Nanobody Variants Against Survivin

An isoleucine flanked by lysines lies at the heart of this largely helical site on isoform 2 of Baculoviral IAP repeat-containing protein 5, or survivin.

Target sequence: MGAPALPQIWQLYLKNYRIATFKNWPFLEDCACTPERMAEAGFIHCPTENEPDLAQCFFCFKELEGWEPDDNPIEEHRKHSPGCAFLTVKKQMEELTVSEFLKLDRQRAKNKIVCMIENKD

Starting nanobody: EVQLVESGGGVVQPGGSLRLSCAASGFTLSDDNMYWYRQAAGIERELIASIFFDGETDYADSVKGRFTISRDNSENTMYLQMNSLRAEDTGLYYCVKLDVTERPGRRLDWIVHWGQGTLVTVSS

This is the structural model for those sequences.
Amino acid sequence: MGAPALPQIWQLYLKNYRIATFKNWPFLEDCACTPERMAEAGFIHCPTENEPDLAQCFFCFKELEGWEPDDNPIEEHRKHSPGCAFLTVKKQMEELTVSEFLKLDRQRAKNKIVCMIENKD
Amino acid sequence: EVQLVESGGGVVQPGGSLRLSCAASGFTLSDDNMYWYRQAAGIERELIASIFFDGETDYADSVKGRFTISRDNSENTMYLQMNSLRAEDTGLYYCVKLDVTERPGRRLDWIVHWGQGTLVTVSS
């Protein structure tokens, strides 16, 4: 057991935690969409039985699947979710002030509510 | 355990005002982000107002300047003050709370709590 970790709701702001979600990901070497590059673009791995390569942005919750080795994760993210504020952050998450982080986290919370509204039956 | 009960809807003339209430139980309302959502014109769904745990607020462009979200911590109740009402504001209004729980393996389970809704009708 290690030291107490960050609350899980905030852990995904850190790239290393996003990398750790990629299990059985098929594009490990000689690819543009490696776990490290997927995580750099904001994705976490969310596999299902029918969608083993399903990835979701931790911030805007956009889901993408059907990845090919030469896909550029950042460009795919921008193409399919051009309004995602995570894509415009220029600092590392560790460099943000509390005020800057809370502004992002308020947007993330709104993103989740909108996502749930769009999926409500 | 978590319960949200909306009230205060009714029939009002264009230009009029209403105040909606969301009574919360099973949690401390001021510790959370809370939201108002509406379903207008039958199928259109819209997040219209947000109040965050740190006191910041945000509004959809369609209601900005006319609606005000607030809360009363002593009564564990959130409010939506709606002024200068228009016909397009007609709809069902819901208060919303988002919860997250931690699953083993660094996964998050998101749970959305909705109230039953309160109907607002703006008609001449």

All structures and outcomes here are computed predictions, untested by experiment. Numbering runs sequentially along each chain, and each round edits the parent, the best nanobody so far.

1. Problem: Is binding better or worse with serine in place of Glu56, glycine for Arg107, phenylalanine for Leu108 and leucine for Trp110? Solution: Far worse, by prediction. In the parent's CDR3 loop, Leu108 and Trp110 cover target Ile9, Leu12 and Phe61 between them. The variant cannot be placed reliably, leaving the cause open.

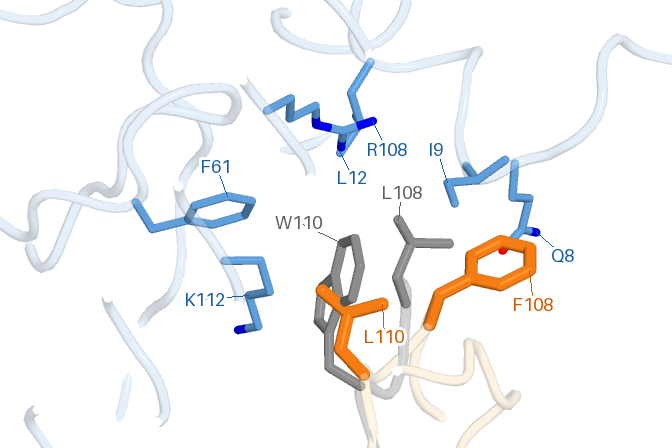
Phe108 and Leu110 overlaid near target Ile9, Leu12 and Phe61, with old side chains gray, new ones orange and target residues blue. In every panel, a dashed line is a polar contact in that particular model; the text follows the consensus of the predictions, so the two can differ.

2. Problem: What would you anticipate from tyrosine in place of Val96, lysine for Arg107, histidine for Leu108 and tyrosine for Val112? Solution: A steep predicted decline. The parent's valines lie by target Ile113 and Met116, where tyrosines may be too bulky, but no dependable structure emerges to confirm this.

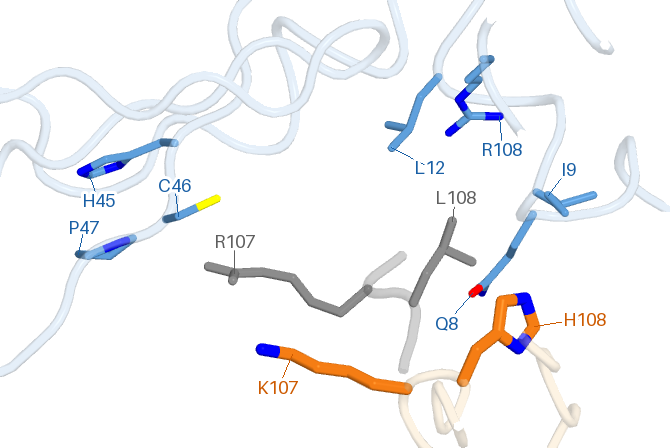
His108 and Lys107 overlaid near target Ile9, Leu12 and His45.

3. Problem: With glutamate in place of Tyr35, should the binder improve? Solution: No, expect a large decline. Tyr35, in CDR1, rests against target Ile113. The variant's position is uncertain, but a charge probably suits that hydrophobic neighbor poorly.

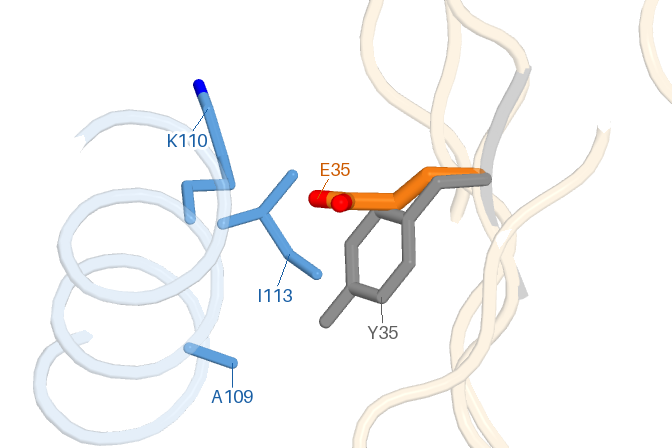
Glu35 overlaid near target Ala109, Lys110 and Ile113.

4. Problem: Is binding tightened or loosened by glutamate in place of Phe52, tyrosine for Glu102 and valine for both Arg107 and Trp110? Solution: Greatly loosened, as modelled. The parent's Phe52 meets target Arg106 and Lys110, while Trp110 meets target Ile9, Phe61 and Lys112. Losing both rings may matter, though no clear binding mode remains.

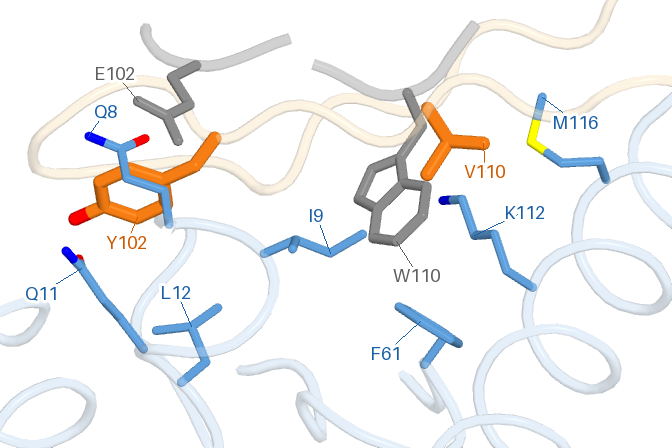
Val110 and Tyr102 overlaid near target Gln8, Ile9 and Phe61.

5. Problem: Would you expect a gain or a loss from histidine in place of Tyr35, methionine for Phe52, isoleucine for Asp54 and asparagine for the binder's Arg106? Solution: A large predicted loss. Isoleucine cannot keep Asp54's salt bridge to target Arg106, but with several edits and an uncertain complex, blame cannot be assigned.

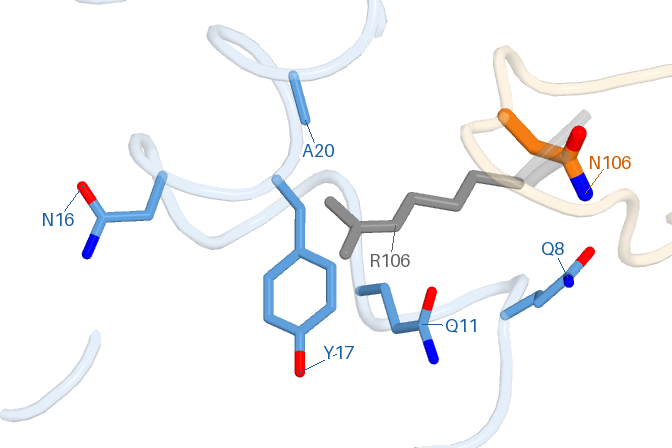
Asn106 overlaid near target Gln11 and Tyr17.

6. Problem: What should follow from glutamate in place of Asp58? Solution: Essentially no predicted change. Either acid at this CDR2 position forms a salt bridge with target Lys110. Some packing disappears, so the charge may matter more than the length.

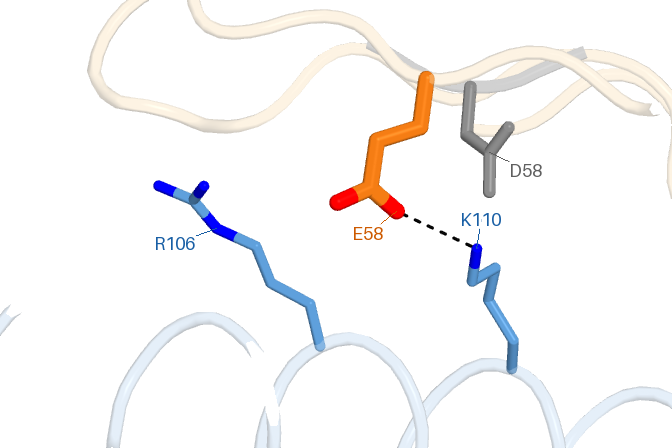
Glu58 with target Arg106 and Lys110.

7. Problem: Should binding improve with glutamate in place of Phe52, alanine for Glu102 and glutamine for Trp110? Solution: No, expect a sharp decline. Polar side chains replace rings that lie against target Arg106 and Phe61, plausibly sacrificing packing, although the variant's placement is unreliable.

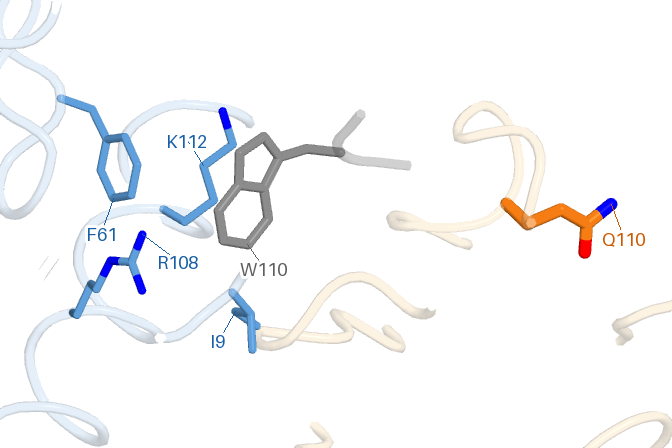
Gln110 overlaid near target Ile9, Phe61 and Lys112.

8. Problem: Does leucine in place of Tyr35 tighten or loosen binding? Solution: The prediction is much looser binding. No trustworthy arrangement results. Since leucine fails as glutamate does, hydrophobicity alone seems insufficient beside target Ile113, which may need tyrosine's broad ring.

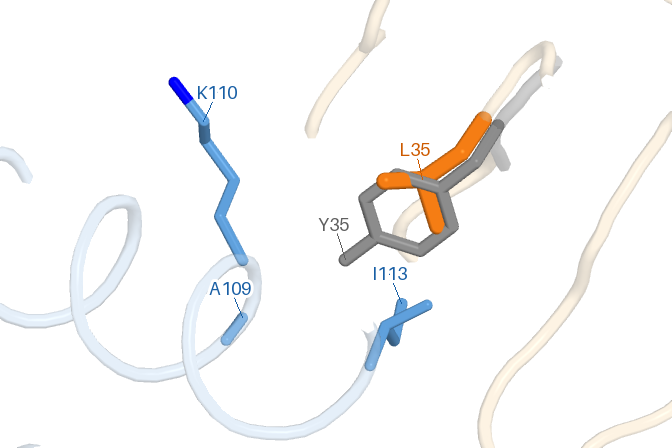
Leu35 with target Ala109, Lys110 and Ile113.

9. Problem: Is tyrosine in place of Phe52 a gain or a loss? Solution: A predicted gain, making this the parent. The CDR2 ring stays against target Arg106 but leaves target Lys110, which binder Tyr35 now touches. A hydroxyl may suit these charged surroundings, though no new hydrogen bond explains the benefit.

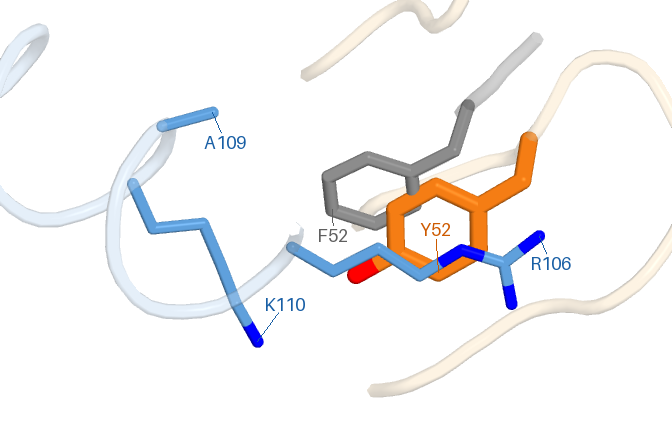
Tyr52 with target Arg106, Ala109 and Lys110.

10. Problem: What would you anticipate from phenylalanine in place of Tyr52, glycine for Arg107 and aspartate for Trp110? Solution: A computed improvement, and all three carry forward. The nanobody shifts. Asp110 gives up tryptophan's contact with target Phe61 but forms a salt bridge with target Lys112. Phe52 regains target Lys110, and position 107 loses a backbone hydrogen bond to target Gln8. The new charge pair may outweigh the losses, but it is not tested alone.

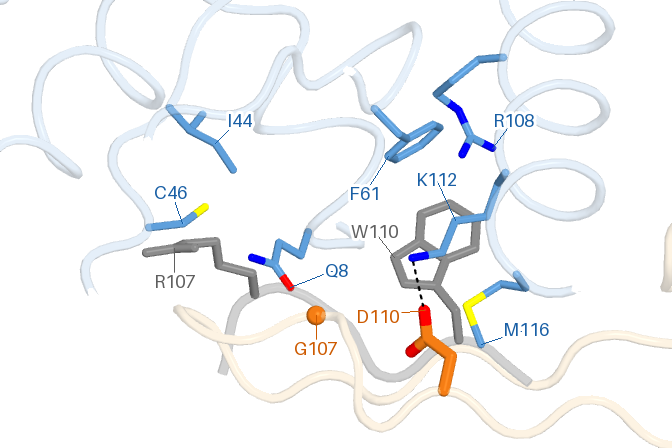
Asp110 and Gly107 with target Gln8, Phe61, Lys112 and Met116.

11. Problem: Should phenylalanine in place of the binder's Arg106 improve binding? Solution: No, expect no meaningful change, so the parent stands. The arginine has no stable partner, whereas the ring reaches target Leu12, Thr21 and Ile44. Binder Asp110 loses touch with target Met116, perhaps offsetting that packing.

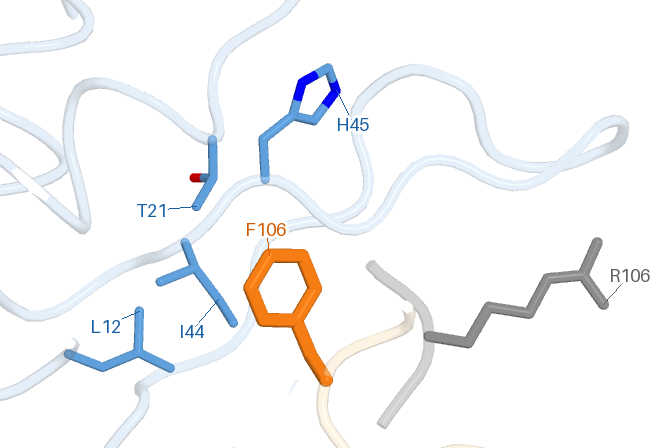
Phe106, with the old binder overlaid, near target Leu12, Thr21 and Ile44.

12. Problem: Is binding tightened or loosened by aspartate in place of Tyr35, serine for Phe52 and aspartate for Gly105? Solution: Greatly loosened, by prediction. The nanobody shifts as Asp35 abandons target Ile113 for target Arg106, which loses its salt bridge to binder Asp54. Ser52 only grazes that arginine, and position 105 still just brushes target Gln8. Swapping salt bridges apparently cannot repay the lost aromatic packing.

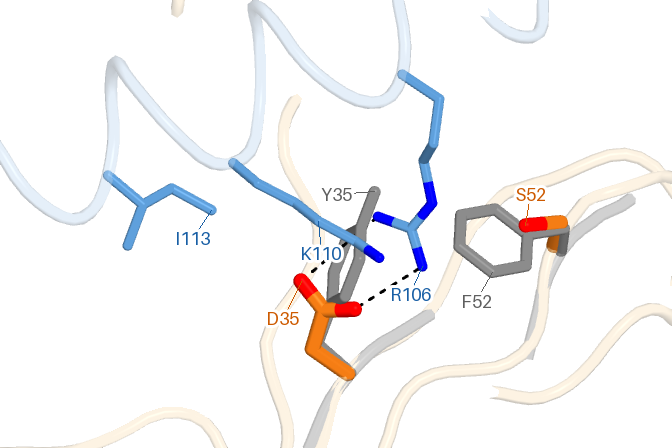
Asp35 and Ser52, with the old binder overlaid, near target Arg106 and Ile113.

13. Problem: Do you foresee a gain or a loss from aspartate in place of Asn33, alanine for Val100 and leucine for both Asp110 and Val112? Solution: A predicted loss. In the shifted complex, Leu110 touches target Lys112 but cannot pair with its charge, a plausible cost. Leu112 keeps valine's partners, while positions 33 and 100 lose only faint contacts.

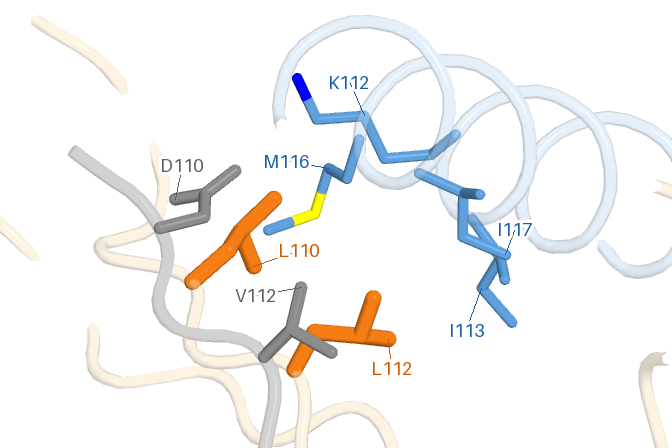
Leu112 and Leu110 with target Lys112, Ile113, Met116 and Ile117.

14. Problem: What should follow from tyrosine in place of Phe52, arginine for Gly107 and phenylalanine for the binder's Arg106 and Leu108? Solution: A predicted improvement, giving a new parent. Positions 106 and 108 previously lack steady partners. Now both rings meet target Gln8 and Leu12, with Phe106 also reaching target Tyr17 and Thr21, and Phe108 target Ile9. Tyr52 stays on target Arg106, while Arg107 scarcely makes contact. Since Phe106 alone changes little, the rings may cooperate, though Tyr52 could also contribute.

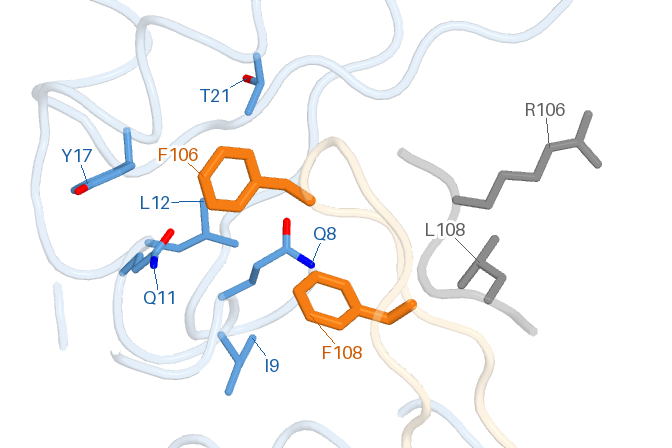
Phe106 and Phe108, with the old binder overlaid, near target Gln8, Ile9, Leu12 and Tyr17.

15. Problem: Should the binder improve with aspartate in place of both Glu56 and Leu98, serine for Arg107 and tryptophan for Asp110? Solution: No, expect a large decline. Asp56 and Asp98 form salt bridges with target Arg106 and Lys112 respectively, while Trp110 trades aspartate's bridge for packing. These contacts do not readily explain the drop, although Asp98 may pay for holding a charge against target Ile113.

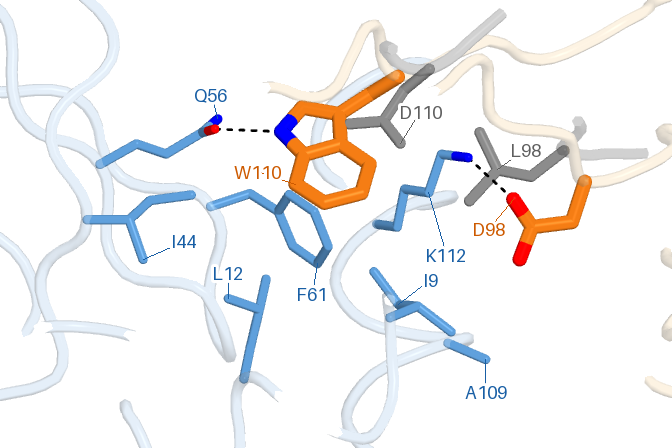
Trp110 and Asp98, with the old binder overlaid, near target Ile9, Phe61 and Lys112.

The best design comes from round 14 and is predicted to be far better than the start, from which it differs by Tyr52, Phe106, Phe108 and Asp110.

Final sequence: EVQLVESGGGVVQPGGSLRLSCAASGFTLSDDNMYWYRQAAGIERELIASIYFDGETDYADSVKGRFTISRDNSENTMYLQMNSLRAEDTGLYYCVKLDVTERPGFRFDDIVHWGQGTLVTVSS

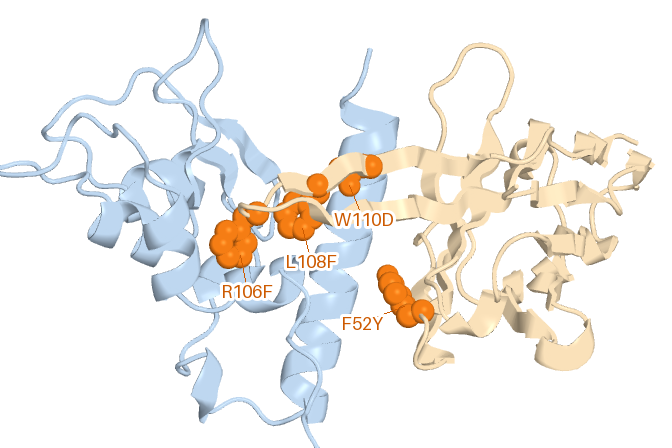
The final complex, with the target pale blue, the binder pale orange and side chains that differ from the start as orange spheres.

The predictions favor hydrophobic cover for target Ile113, Met116 and Ile117, supplied by binder Tyr35, Tyr37, Val96 and Val112. They favor acids at binder positions 54, 58 and 110, facing target Arg106, Lys110 and Lys112 respectively, and an aromatic ring at 52, preferably tyrosine. Binder Phe106 and Phe108 cover the patch around target Leu12, although they, like Asp110, appear in improvements only alongside other edits. The predictions argue against replacing Tyr35 and, less directly, against removing the ring at 52 or putting a charge at 98.